# Nanobody variants against a Methanomicrobiaceae DUF6508 protein

The target was a DUF6508 domain-containing protein from Methanomicrobiaceae.

Target sequence: MHRESEIPTPENFEAVLAYRGQLDGAAILKGYEEEIRETGTCPPVNEFIRMLYDNNWLINTRWQGWADETTGYFEKPSLLCVAETETIRRILTVHVRIDRMMPGEIADIIKKGYMLSIVNRIEEIYDI

Starting nanobody, numbered sequentially: DVQLVESGGGLVQPGGSLRLSCAASGFLISALVMGWFRQAPGKEREFIGAISTVSGSTYYAVSEKGRFTISRDNSKNTLYLQMNSLRPEDTAVYYCAAIEDEGSIADPSFWDYWGQGTLVTVSS

The predicted pose of the binder on its target:
């Protein structure tokens, strides 16, 4: 039996877009500042990462060599305006993989507003 | 291929400071995390800390008590370890390392690339 599509479905888009309000102003982190300092993460952030996994936003099989591309977008988020779905999936995958090794990566990019910038680009792609 | 070369080791008095450098050559695009380990005589390699190659976020072993700082200069492809308030028990060979694949950051067996090490001796 073969797997269906590796491309995010409309339901997959809607799942990540539902987090936009929580990412605005890093609301998702509110009340968890001590836990984040101690452990690098918190239950709502872990749920967000799980959502990315469950909704086909993370690439499971190959991700080597994406660090430089991901760094480019992180350093200049305005470049996200031309990022396609697969580029977004690569970016998210790199950050999540780093977070697994070094807890705090995802919470940090949420706090910096970068995750919201990614999700805003996802919304732009979806509206086309 | 990736090649890591440490430098800056040497003899330093207790209370002194030393800055180690790690020059990376080859293509480091695939490395997600870089970091520092040390190995004192008769001991296993000990994790010091790590840095995200993407965001620059750092993570330190608790034992350092804020004496060590990791930084990176992407334009020069160089990783640094600033060591302050050095003690005789900091005497070790210091290694630069990088992870390409997912792994446990404190376990040396998950690190894909290693330098040859630079000796730091702290003696009165």

The effect of each replacement was inferred from modelled complexes, so structures and outcomes alike were computed, not measured.

## p.Val33Phe and p.Ser55Phe

The nanobody replacements p.Val33Phe in CDR1 and p.Ser55Phe in CDR2 were predicted to be severely deleterious. Val33 had rested against target Met101 and Met102, while Ser55 met target Phe74 and hydrogen-bonded to Glu105. The variant could not be placed reliably, perhaps because one or both rings lacked room. The starting design remained the current lead.

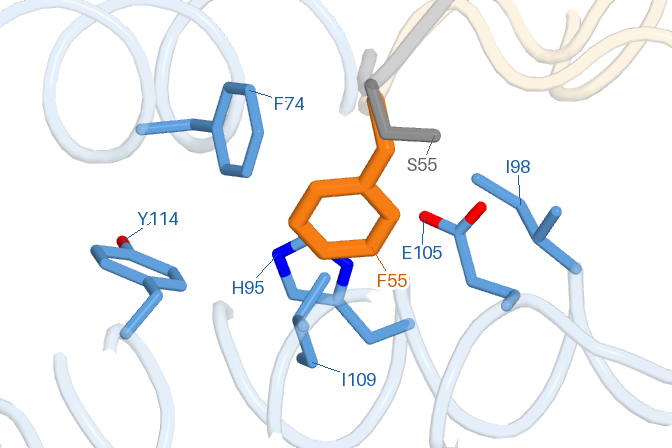
The p.Ser55Phe replacement overlaid on the starting pose, with the old side chain gray, the new one orange, and target residues including Phe74 and Glu105 blue. Throughout, dashed lines are the polar contacts of just the one model drawn; the text goes by what most predictions agree on, which may be fewer bonds.

## p.Ala31Trp and p.Glu102Asp

Pairing p.Ala31Trp in CDR1 with p.Glu102Asp in CDR3 was predicted to be neutral, and neither was kept. Ala31 had only grazed target Ala67, and tryptophan found no consistent partner. The shorter Asp102 preserved the negative charge and the salt bridges to target Arg97 and Arg100.

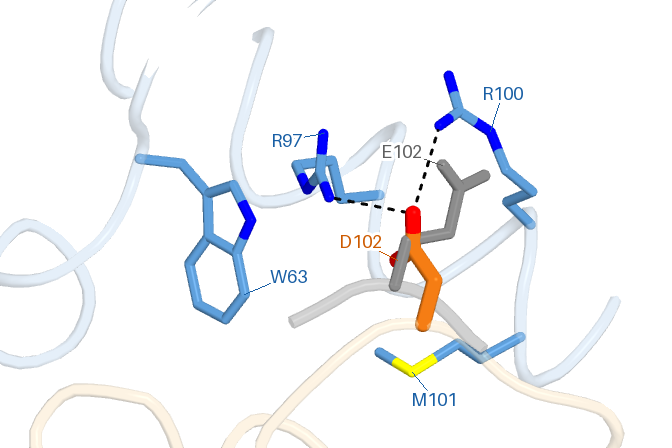
The p.Glu102Asp replacement beside target Arg97 and Arg100.

## p.Ser55Met and p.Ser57Thr

In CDR2, p.Ser55Met and p.Ser57Thr were predicted to be tolerated, leaving the current lead unchanged. Met55 spread across target Phe74, Glu105, Asp108 and Ile109, but hydrogen bonds from binder Ser52 and Ser55 to Glu105, and from Ser57 to Asp108, disappeared. Broader packing may have offset the lost polar contacts.

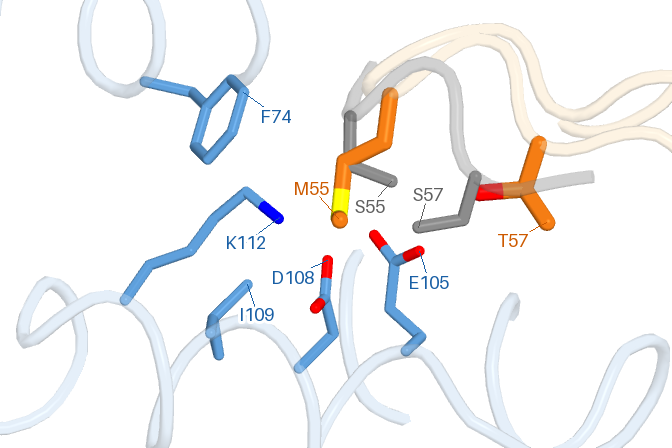
The p.Ser55Met and p.Ser57Thr replacements with target Phe74, Glu105 and Asp108.

## p.Ala50Asp and p.Tyr59Lys

The CDR2 variant carrying p.Ala50Asp and p.Tyr59Lys came out far behind in the prediction and was dropped. Tyr59 had lain against target Met102, which Ala50 brushed. No dependable arrangement emerged, possibly because charged groups are costly to bury beside a nonpolar methionine.

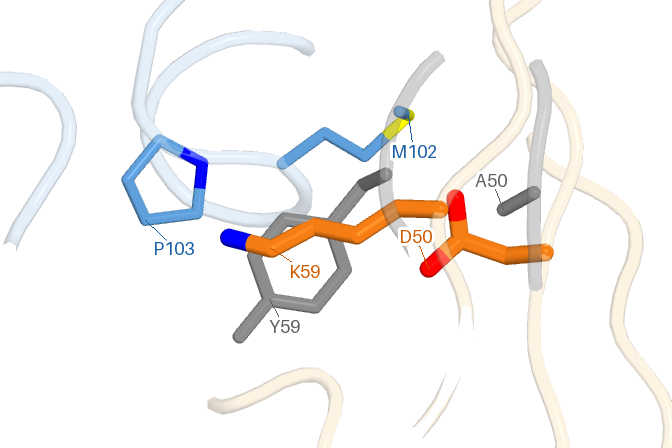
The p.Tyr59Lys and p.Ala50Asp replacements near target Met102 and Pro103.

## p.Leu32Tyr and p.Thr53Leu

With p.Leu32Tyr in CDR1 and p.Thr53Leu in CDR2, predicted binding was much weaker, and both were discarded. Leu32 had nestled among target Trp63, Ala67, Ile98 and Met101, whereas tyrosine made no lasting contact. Binder position 53 went from skimming target Thr71 to meeting Trp63 and Ile98, suggesting that the loops had shifted on the hydrophobic surface.

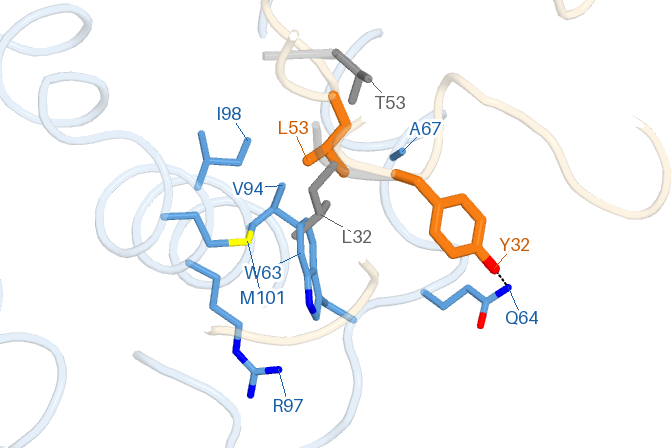
The p.Leu32Tyr and p.Thr53Leu replacements among target Trp63, Ile98 and Met101.

## p.Thr58Leu and p.Gly103Phe

Combining p.Thr58Leu in CDR2 with p.Gly103Phe in CDR3 was computed to be unfavorable, so neither advanced. Both positions stayed marginal, 58 near target Met102 and 103 near Met101, with the new ring also brushing Arg100. These contacts did not explain the decline.

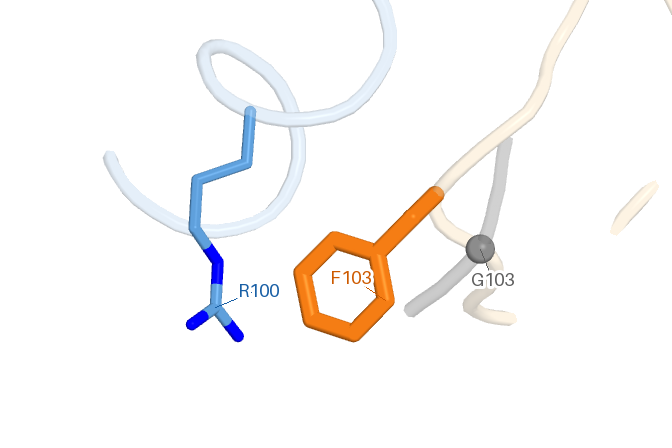
The p.Gly103Phe replacement beside target Arg100.

## p.Ile29Gly and p.Ser30Asn

In CDR1, p.Ile29Gly and p.Ser30Asn were predicted to be beneficial, and this variant became the current lead. Gly29 gave up isoleucine's packing against target Gly65 and Asp68. Where Ser30 had hardly reached target Gln64, Asn30 leaned on it and hydrogen-bonded to the Gly65 backbone. Glycine's flexibility may have helped position the amide, although neither replacement was tested alone.

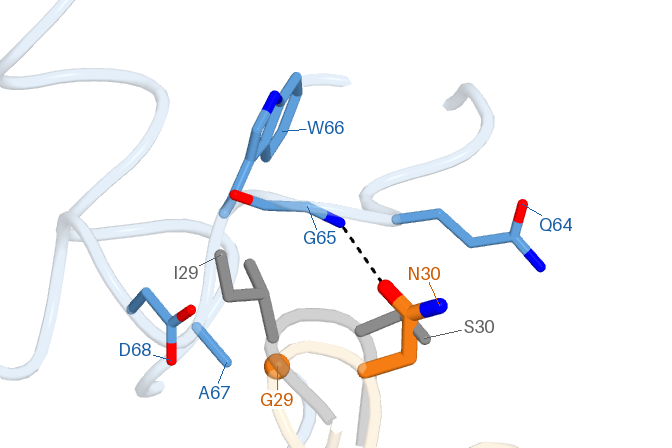
The p.Ile29Gly and p.Ser30Asn replacements along target Gln64 through Asp68.

## p.Val54Ile and p.Glu102Asp

Adding p.Val54Ile in CDR2 and p.Glu102Asp in CDR3 came out level in the prediction, and neither was retained. The larger Ile54 kept valine's contacts with target Thr70, Thr71, His95 and Ile98, adding Ala67 and Phe74. The salt bridge from binder position 102 moved from target Arg100 to Arg97. Both changes conserved the chemistry of their sites.

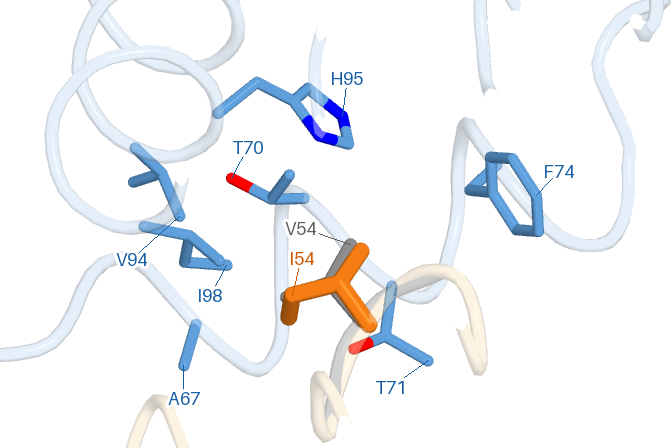
The p.Val54Ile replacement among target Thr70, Phe74, His95 and Ile98.

## p.Ser55Tyr and p.Asp101Glu

Together, p.Ser55Tyr in CDR2 and p.Asp101Glu in CDR3 were predicted to be damaging and were set aside. Tyr55 covered more surface but lost serine's hydrogen bonds with target Glu105 and Lys112, and binder Ser57 let go of target Asp108. The salt bridge from position 101 switched from target Arg97 to Arg62. A rigid ring may fit position 55 less easily than flexible methionine.

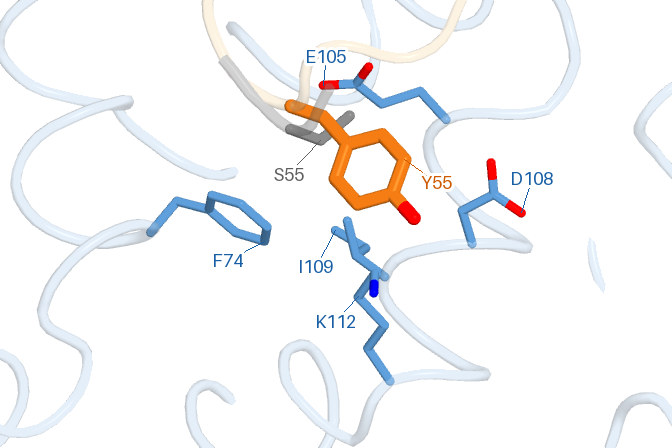
The p.Ser55Tyr replacement with target Phe74, Glu105, Asp108 and Lys112.

## p.Leu32Gln and p.Tyr59Phe

Predicted binding was about the same with p.Leu32Gln in CDR1 and p.Tyr59Phe in CDR2, so the current lead stood. Gln32 lost leucine's contact with target Trp63 but still met Ile98 and Met101. Phe59 stayed against target Met102 and reached Pro103, suggesting that the ring mattered more than tyrosine's hydroxyl.

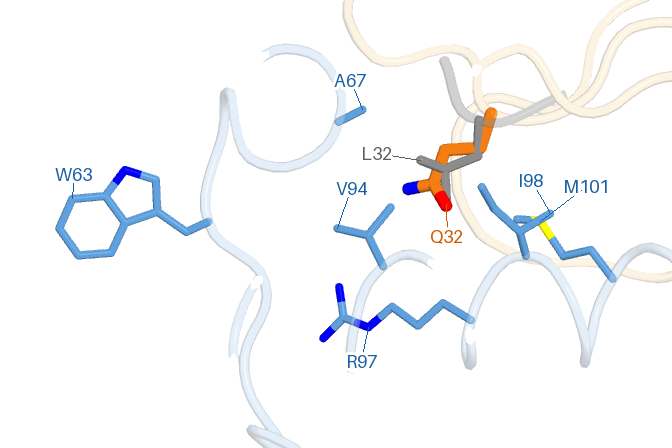
The p.Leu32Gln replacement near target Trp63, Ile98 and Met101.

## p.Ile99Val and p.Ile105Ala

The CDR3 replacements p.Ile99Val and p.Ile105Ala were predicted to be advantageous, and both joined the current lead. The smaller side chains still contacted target Met101, though position 105 lost Met102. In CDR1, Gly29 gained backbone hydrogen bonds with target Trp66 and Ala67, and Phe27 met Gly65. Trimming CDR3 may have let the neighboring loop settle closer.

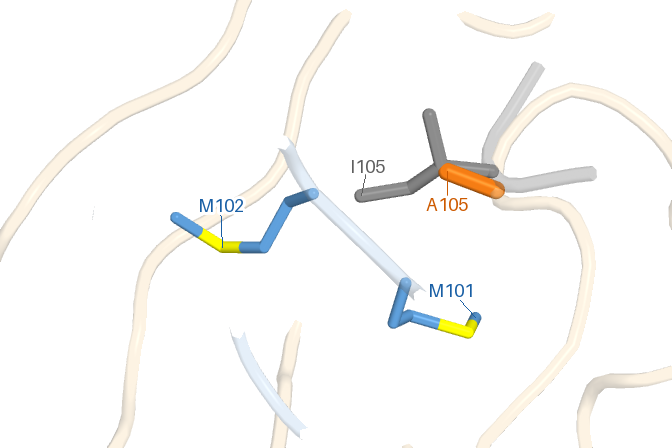
The p.Ile105Ala replacement beside target Met101 and Met102.

## p.Leu32Glu and p.Ser52Arg

Introducing p.Leu32Glu in CDR1 and p.Ser52Arg in CDR2 was computed to be highly unfavorable, and both were rejected. Leu32 had contacted target Trp66 and Ile98, while Ser52 sat against Met102 and hydrogen-bonded to Glu105. The variant's placement was uncertain. Burying a carboxylate or crowding arginine into a serine's space could each have contributed.

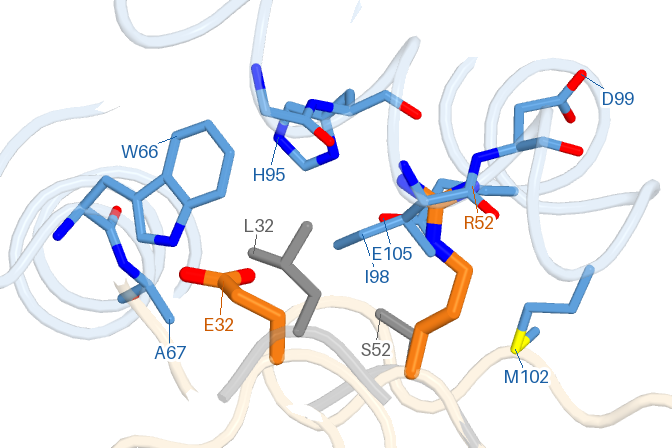
The p.Leu32Glu and p.Ser52Arg replacements overlaid on the current lead's pose, with target Trp66, Ile98, Met102 and Glu105.

## p.Ser57Gly and p.Gly103Lys

The variant with p.Ser57Gly in CDR2 and p.Gly103Lys in CDR3 came out behind in the prediction and was not kept. Gly57 lost the hydrogen bond to target Asp108. Lys103 remained peripheral, but salt bridges from binder Asp101 to target Arg62 and binder Glu102 to target Arg100 vanished. The Asp108 and Arg100 interactions had each been lost in neutral variants, leaving the cause unclear.

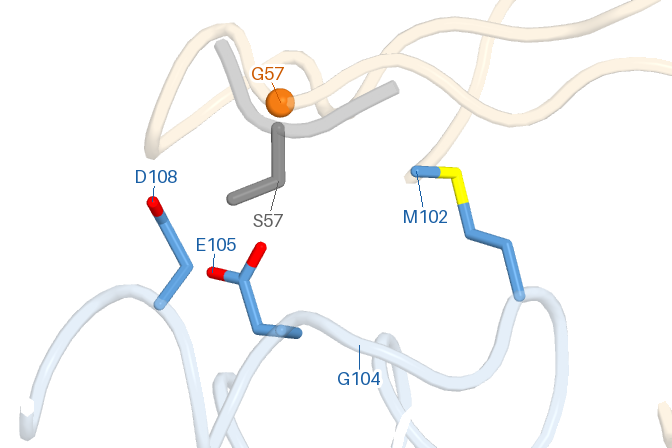
The p.Ser57Gly replacement near target Met102, Glu105 and Asp108.

## p.Tyr59Trp and p.Ala105Val

With p.Tyr59Trp in CDR2 and p.Ala105Val in CDR3, predicted binding was weaker, and the current lead stayed. Trp59 extended beyond target Met102 and Pro103 to Thr39 and Gly40. Val105 added contact with target Met102 and a backbone hydrogen bond to Met101. However, binder Phe27 parted from target Gly65, and Gly29 lost its bond to Trp66, so local bulk may have unseated CDR1.

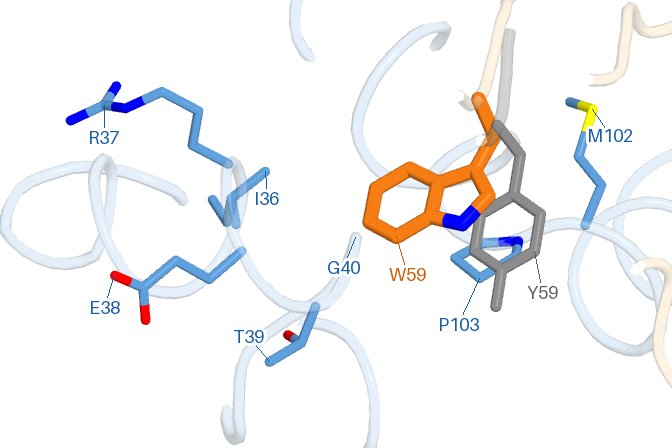
The p.Tyr59Trp replacement with target Thr39, Gly40, Met102 and Pro103.

## p.Phe27Asn and p.Glu100Asp

The pairing of p.Phe27Asn in CDR1 and p.Glu100Asp in CDR3 was predicted to be deleterious and was not adopted. Asn27 lost the ring's contact with target Gly65, and Asp100 lost glutamate's salt bridge and backbone hydrogen bond to target Arg62, plausibly through shorter reach. CDR1 backbone bonds to target Trp66 and Ala67 also disappeared.

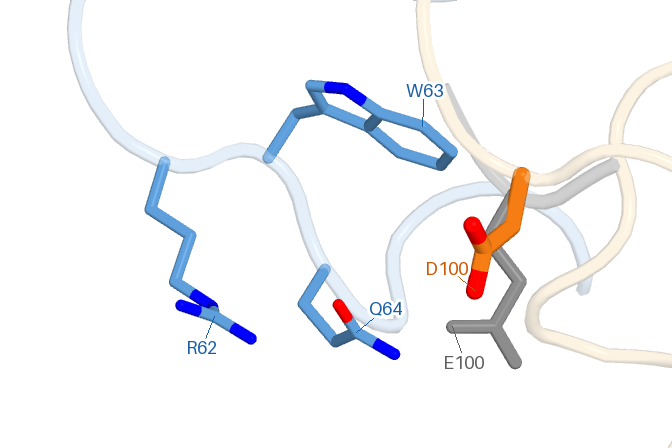
The p.Glu100Asp replacement beside target Arg62, Trp63 and Gln64.

## The design with p.Ile29Gly, p.Ser30Asn, p.Ile99Val and p.Ile105Ala

The best design overall carried these four replacements. It came out far ahead of the start in the prediction, with a confidently modelled interface.

Final sequence: DVQLVESGGGLVQPGGSLRLSCAASGFLGNALVMGWFRQAPGKEREFIGAISTVSGSTYYAVSEKGRFTISRDNSKNTLYLQMNSLRPEDTAVYYCAAVEDEGSAADPSFWDYWGQGTLVTVSS

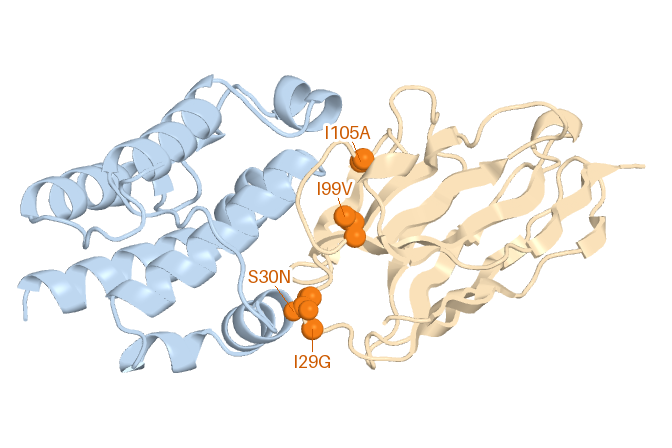
The final complex, with the target pale blue, the nanobody pale orange, and side chains differing from the start as orange spheres.

Because replacements came in pairs, preferences at single positions remain inferences. The predictions favored covering target Ile98, Met101 and Met102 with modest nonpolar side chains: binder Leu32, Val33, Val54, Val99 and Ala105, flanked by tyrosine or phenylalanine at 59. In CDR1, they favored Phe27, flexible Gly29 and hydrogen-bonding Asn30 along target Gln64 through Asp68.

Around that core, the favored design used serines at 52, 55 and 57 to hydrogen-bond with target Glu105 and Asp108, and acidic residues at 100 to 102 to pair with target Arg62, Arg97 and Arg100. The predictions argued against new charges beside the hydrophobic patch, aromatic rings at binder positions 32, 33 and 55, and added bulk at 59, 103 and 105. Extra contacts from a larger side chain were no guarantee of stronger predicted binding.